The target is a (2Fe-2S)-binding protein from Halobacteria, or possibly one domain of it. Its site comprises an exposed strand, a loop bearing two tryptophans, and a patch of charged and aromatic residues.

Target sequence: MSGRKRHQVATSEELDDASRVIADIRGREIAVFSYDGEYYAVANHCIHQAGPLCEGELQATREFSTGEDGWEWRQQEKKQVIVCPWHAWRFDITTGESVDDDRYAVPTYETEVEDGQVFVIA

Starting minibinder, 94 residues: SLRVRLKVIKILVFPNNYIIELSVRLRNIDPDEFILQLFERLRSLGLRVKTISYYEKEPGHYIVTITILGDSENAEEKAKEIVKKIRKAIKEIN

The two are predicted to dock like this:
């Protein structure tokens, strides 16, 4: 949609200190996470039953995965996973994809930093 | 003297996956080594493992999540069989 705009949500200092903020942007609740020098914006409504996803626990996980058929170990990686507080569905904050079932995802948004201010592009 | 003590926390059933969350206490075994051994034993018991992930809740205490491929037909029976195999695999690691 050609109407996308920057929405200021916090200073970098505030967000780095709080680790996350939840903002209302065009009637949508969007959480912005601060992790490892980057900012990740994720919709605050779990696809399961619209629970407040980004009010849940953020877990730094190590994930070991196999190939598609489940027989061959492939690799390990680190993920930041947000856990919905209502029914514990889990989503990778960088992609919005469920780590439990990749048919499910929540929206993510681009972020920008300018002059110590963090913006969400929505 | 057990190297691994576990408690099943929760089981979630998705259309094509079973999610088993475990509380695991490890003694004298590296968590990455434990996960590799667990995968090998689960595979030998016929389970199709999609992922195993973990995070450290406290020193020596891990939350381990295992995603097993399988449809939801007869899900209660299948979930019980999956948990039984997970317990067997961990017993064999000990």
């Amino acid at each position: 949609m050609s109407g996308r705009k920057r929405h200021q949500v916090a200073t970098s200092e505030e967000l780095d200190d709080a680790s996350r903020v939840i903002a209302d942007i065009r009637g949508r609740e969007i959480a912005v996470f601060s992790y490892d020098g980057e900012y990740y914006a994720v919709a605050n409504h779990c696809i399961h039953q619209a629970g407040p996803l980004c009010e849940g626990e953020l877990q730094a996980t190590r994930e070991f995965s196999t190939g598609e058929d489940g027989w061959e170990w492939r690799q390990q990686e680190k993920k930041q996973v947000i856990v919905c507080p209502w029914h514990a569905w889990r989503f990778d904050i960088t992609t919005g994809e469920s780590v439990d079932d990749d048919r499910y995802a929540v929206p993510t948004y681009e972020t920008e930093v300018e002059d110590g201010q963090v913006f969400v592009i929505a | 003297s057990l190297r691994v003590r576990l408690k099943v926390i929760k089981i979630l059933v998705f259309p094509n996956n079973y999610i088993i969350e475990l509380s695991v206490r490890l003694r004298n075994i590296d968590p990455d080594e434990f996960i590799l051994q667990l995968f090998e034993r689960l595979r030998s018991l016929g389970l199709r493992v999609k992922t195993i992930s973990y995070y450290e809740k406290e020193p020596g205490h891990y939350i381990v999540t295992i995603t097993i491929l399988g449809d939801s037909e007869n899900a209660e029976e299948k979930a019980k069989e999956i948990v039984k195999k997970i317990r067997k695999a961990i017993k064999e690691i000990n």

Nothing here is measured; all structures and outcomes are predicted. Each variant makes substitutions in the current lead, the best binder so far.

## Variant 1

Problem: Binder Arg43 (helix) and Arg48 (loop) hydrogen-bond to the target's tryptophan loop. Strand residue Tyr54 touches target Arg62 and Phe64, and Thr65 touches target Arg90. Do R43H, R48F, Y54F and T65V strengthen binding?

Solution: No, predicted binding is far weaker, with no reliable pose. Losing the arginines' hydrogen bonds may contribute.

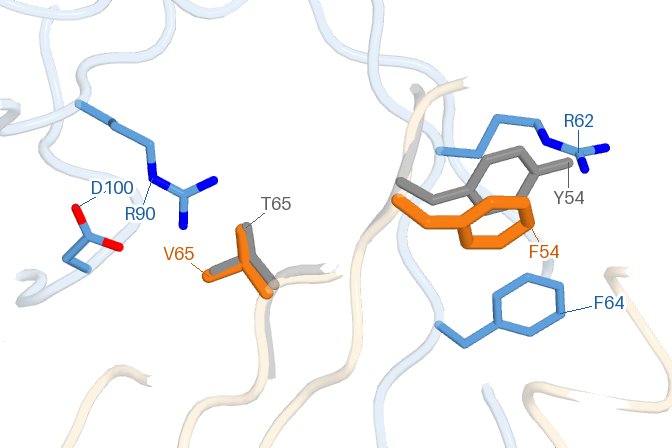
Y54F and T65V (old side chains gray, new orange) with target Arg62, Phe64 and Arg90 (blue). These views use one predicted model apiece and draw its polar contacts as dashes; a bond that most other predictions lack is treated as absent in the text.

## Variant 2

Problem: In the binder's loops, Leu12 grazes target His87, Pro15 meets target Arg103, and Arg48 bonds to target Asp69. Helical Phe39 rests on target Thr66 and Trp73. Are L12Q, P15D, F39W and R48E favourable?

Solution: No, they are predicted to be very unfavourable. No convincing complex emerges; glutamate near the acidic target loop is one possible cause.

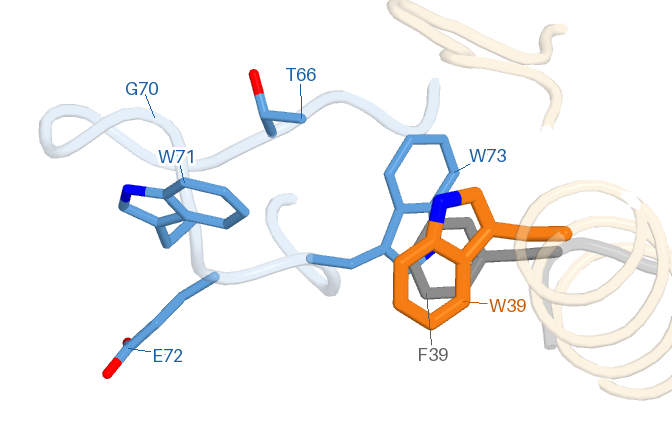
F39W with target Thr66, Trp71 and Trp73.

## Variant 3

Problem: Binder Ile35 (helix) touches target Phe64, while Thr67 (strand) scarcely reaches target Val99 and Asp100. Might I35V with T67I bind more poorly?

Solution: No; it is expected to bind better and becomes the current lead. Val35 keeps its contact, Ile67 settles against target Asp100, and binder Asp32 gains a hydrogen bond to target Gln76. Fuller packing may help, though neither substitution is tested alone.

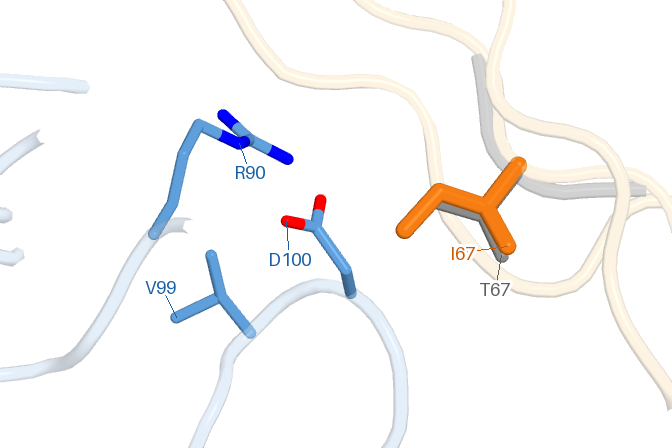
T67I with target Arg90, Val99 and Asp100.

## Variant 4

Problem: Binder Phe39 lies against target Thr66, Trp71 and Glu72, and strand residue Ile52 pairs backbones with target Phe64. Do F39I and I52L tighten the hold?

Solution: No, modelled binding weakens sharply and the pose is uncertain. The loop may need a broader side chain, or leucine may suit the strand less.

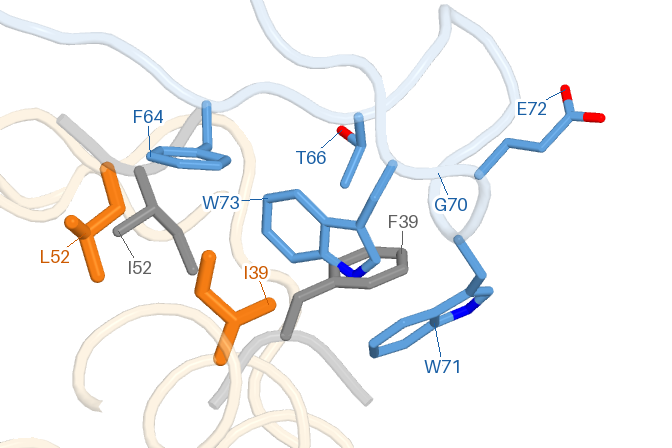
F39I and I52L with target Phe64, Trp71 and Trp73.

## Variant 5

Problem: Binder loop residues Pro15 and Gly46 touch target Arg103 and brush Trp71, respectively. Is P15R with G46S a favourable change?

Solution: It is predicted to be neutral. Arg15 reaches target Tyr104, but sits near the similarly charged Arg103, and binder Asn17 loses its hydrogen bond. These effects may cancel. Ser46 remains peripheral.

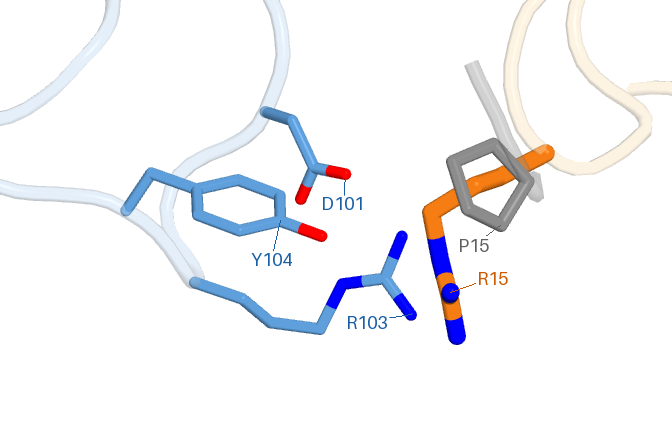
P15R with target Asp101, Arg103 and Tyr104.

## Variant 6

Problem: Ser53, in the binder's pairing strand, contacts target Glu63. Might S53G bind more poorly?

Solution: Yes, much poorer binding is expected, with no dependable pose. Glycine's flexibility probably unsettles the strand.

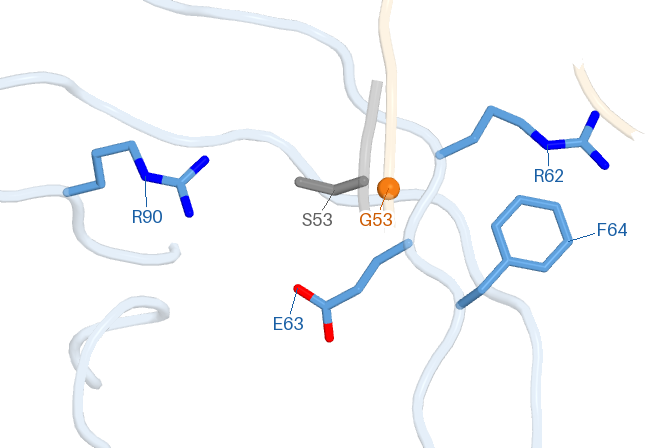
S53G laid onto the current lead's pose, with target Arg62, Glu63 and Phe64.

## Variant 7

Problem: On the same strand, Tyr55 touches target Gln59 and Thr61, hydrogen-bonding to the former. Does Y55F strengthen binding?

Solution: No, predicted binding stays roughly where it was. The ring keeps both contacts, suggesting that the hydroxyl's bond adds little.

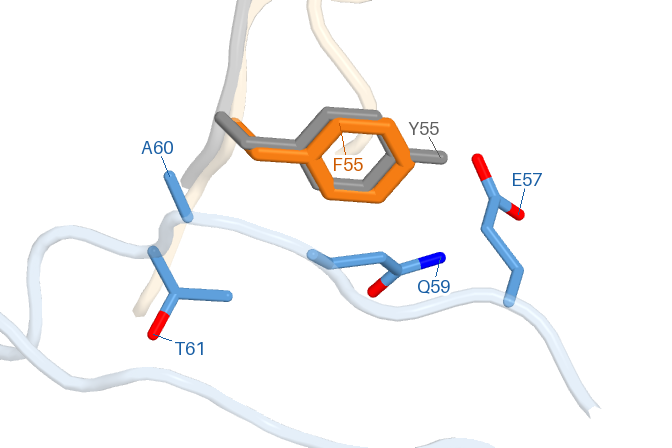
Y55F with target Gln59 and Thr61.

## Variant 8

Problem: Binder loop residue Ile19 touches target Asp100; Arg48 lies on target Trp71 and bonds to Asp69's backbone. Are I19Y and R48H favourable?

Solution: No, they are computed to be strongly unfavourable, leaving the placement unclear. Histidine may lack arginine's reach, or tyrosine may crowd its neighbours.

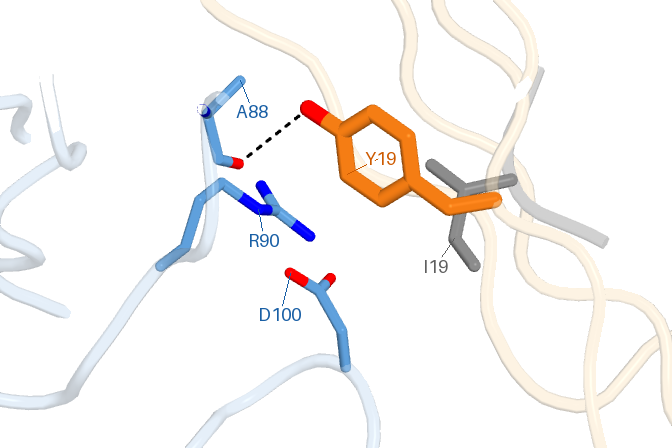
I19Y with target Ala88, Arg90 and Asp100.

## Variant 9

Problem: Binder Pro15 touches target Arg103. Loop residues Asn17 and Val49 and strand residue Ile52 hydrogen-bond to target Asp100, Thr66 and Phe64, respectively. Might P15N, N17R, V49E and I52V impair binding?

Solution: Yes, far poorer binding is expected. With four substitutions and no trustworthy pose, the cause stays open.

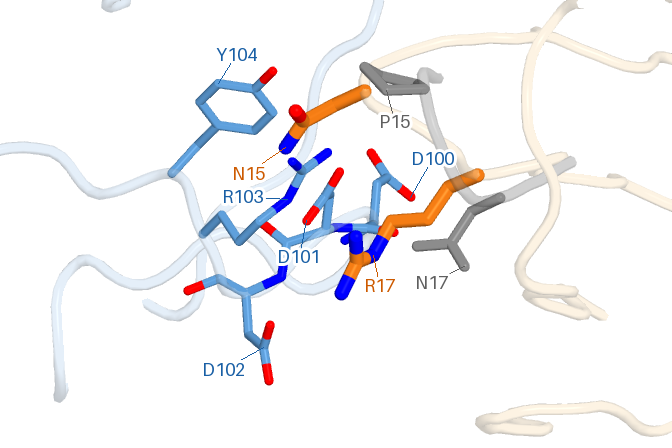
N17R and P15N laid onto the current lead's pose, with target Asp100, Asp101 and Arg103.

## Variant 10

Problem: In the binder's sheet, Ile52 pairs with target Phe64 and Thr65 meets target Arg90. Do I52V and T65I strengthen the hold?

Solution: No, predicted binding is much weaker, without a clear pose. Both new residues ordinarily suit strands, so side-chain fit may be responsible.

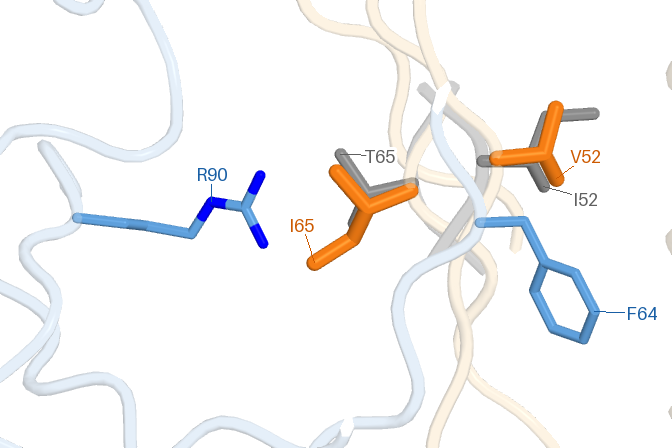
I52V and T65I laid onto the current lead's pose, with target Phe64 and Arg90.

## Variant 11

Problem: Binder strand residue Ile68 makes no lasting target contact. Is I68P favourable?

Solution: Yes, it is predicted to be favourable and is carried forward. Pro68 also lacks steady contact, but binder Pro15 gains target Trp89 and Tyr104, and Asn16's backbone bonds to target Asp101. Binder Asp32 and Thr65 release target Gln76 and Arg90. The effect seems indirect, perhaps through backbone shape.

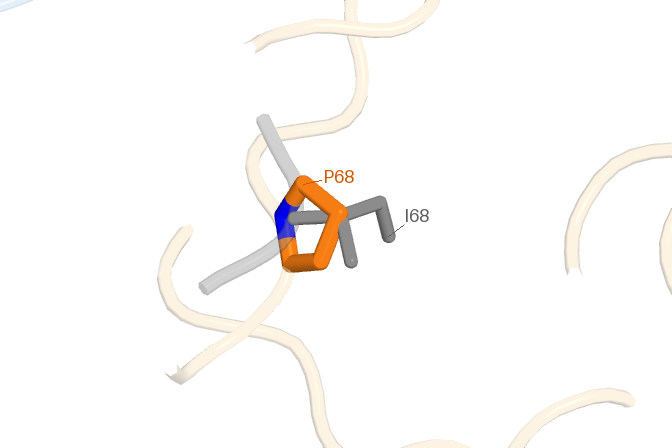
I68P, with no target residue near enough to draw.

## Variant 12

Problem: Binder loop residues Ile19 and Leu69 touch target Asp100 and Asp69, respectively. Helical Leu36 meets target Phe64 and Trp73, and Tyr55 bonds to target Gln59. Might I19P, L36Q, Y55F and L69W weaken binding?

Solution: No; better binding is expected, and all four enter the current lead. Trp69 spreads across target Gly67 through Gly70, Gln36 hydrogen-bonds to target Trp73, and binder Arg43 gains a salt bridge to target Glu72. Pro19 and Phe55 still touch target Asp100 and Gln59. A fuller grip on the tryptophan loop may explain the shared gain.

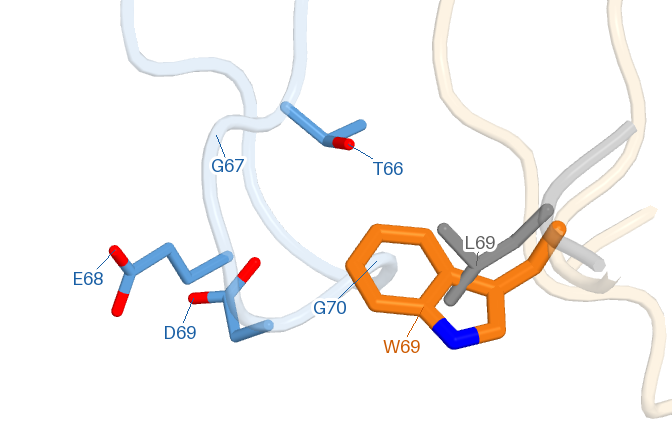
L69W with target Thr66 through Gly70.

## Variant 13

Problem: Asp32, on the binder's helix, forms a salt bridge with target Arg62 and touches Phe64. Does D32Y strengthen binding?

Solution: No, modelled binding barely moves. Tyr32 retains the Phe64 contact, and binder Val49 gains a backbone bond to target Gly70. The lost salt bridge appears dispensable.

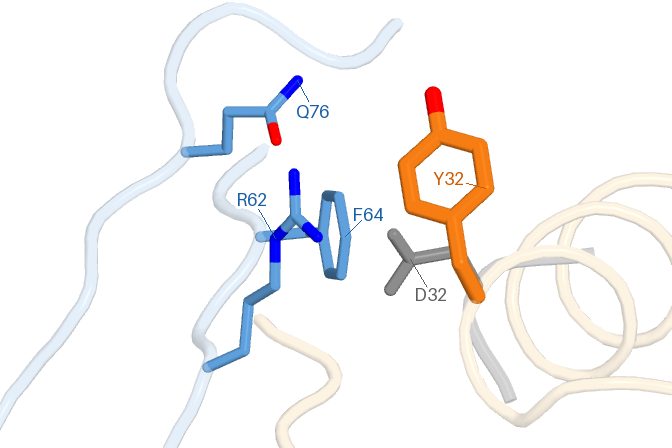
D32Y with target Arg62, Phe64 and Gln76.

## Variant 14

Problem: Binder loop residue Phe14 contacts target Trp89, Asp100, Asp101 and Tyr104, and Asn16 bonds to target Asp101. Binder Phe39 covers the tryptophan loop, while Ile67 meets target Asp100. Are F14L, N16R, F39M and I67Y favourable?

Solution: No, they are predicted to be unfavourable. Leu14 keeps only target Asp100, Arg16 approaches the target's positive Arg103, and Met39 touches target Phe64 and Trp73 but less of the loop. These changes probably outweigh Tyr67's new hydrogen bonds to target Arg90 and Asp100.

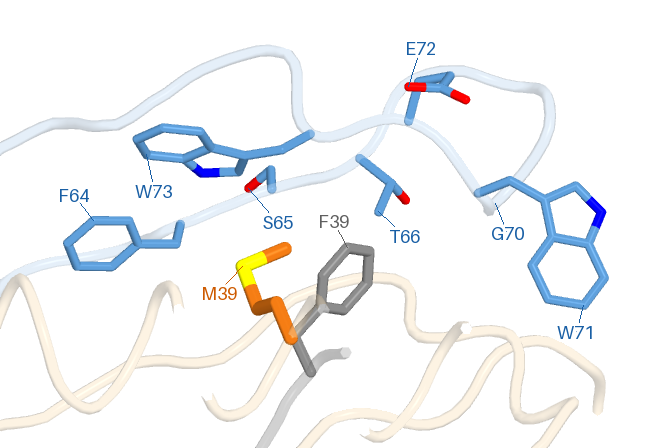
F39M with target Phe64, Trp71 and Trp73.

## Variant 15

Problem: Binder strand residue Lys50 bonds through its backbone to target Thr66. Might K50A bind more poorly?

Solution: No; similar binding is expected. Alanine preserves those backbone bonds, which probably explains the tolerance.

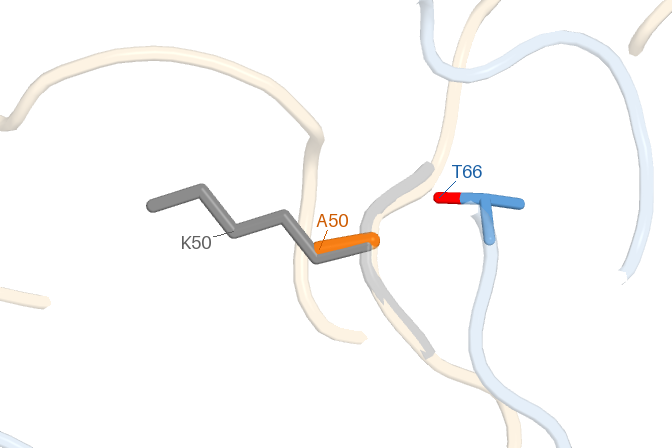
K50A with target Thr66.

## Variant 16

Problem: Binder Phe14 nestles among target Trp89, Asp100, Asp101 and Tyr104. Does F14M strengthen the hold?

Solution: No, predicted binding is about unchanged. Methionine reaches the same residues, suggesting that a long nonpolar chain can replace the ring.

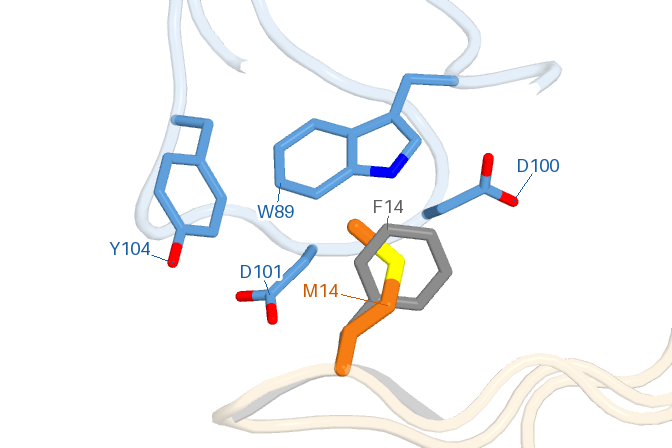
F14M with target Trp89, Asp100, Asp101 and Tyr104.

## What the predictions favour

The best design carries I19P, I35V, L36Q, Y55F, T67I, I68P and L69W. Its interface is confidently modelled, and it is predicted to bind far better than the start.

Final sequence: SLRVRLKVIKILVFPNNYPIELSVRLRNIDPDEFVQQLFERLRSLGLRVKTISYFEKEPGHYIVTIIPWGDSENAEEKAKEIVKKIRKAIKEIN

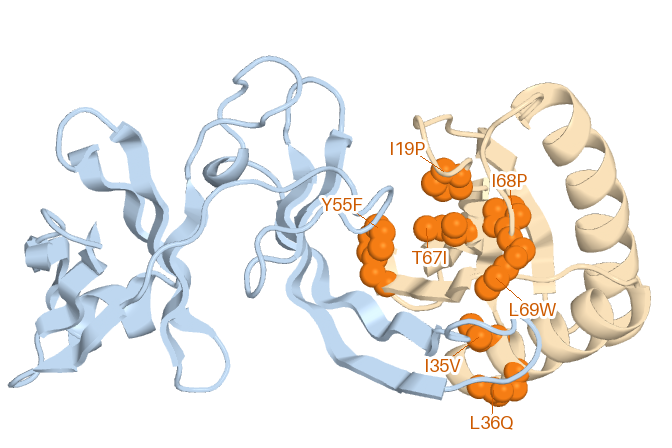
The final complex, with the target pale blue, the binder pale orange and substituted side chains as orange spheres.

The predictions favour a binder strand, positions 50 to 54, paired with target Arg62, Phe64 and Thr66. Keep Ile52 and avoid glycine at 53.

Against the target's tryptophan loop, they favour aromatics at binder positions 39 and 69, a hydrogen-bonding side chain at 36, and arginines at 43 and 48. This evidence, like that for Ile52, comes from combined substitutions.

Around target Asp100 and Tyr104, they favour binder phenylalanine or methionine at 14, asparagines at 16 and 17, and isoleucine at 67, helped indirectly by Pro68. Adding positive charge beside target Arg103 shows no predicted benefit. The binder's Asp32 salt bridge, Lys50 side chain and Tyr55 hydroxyl each appear optional.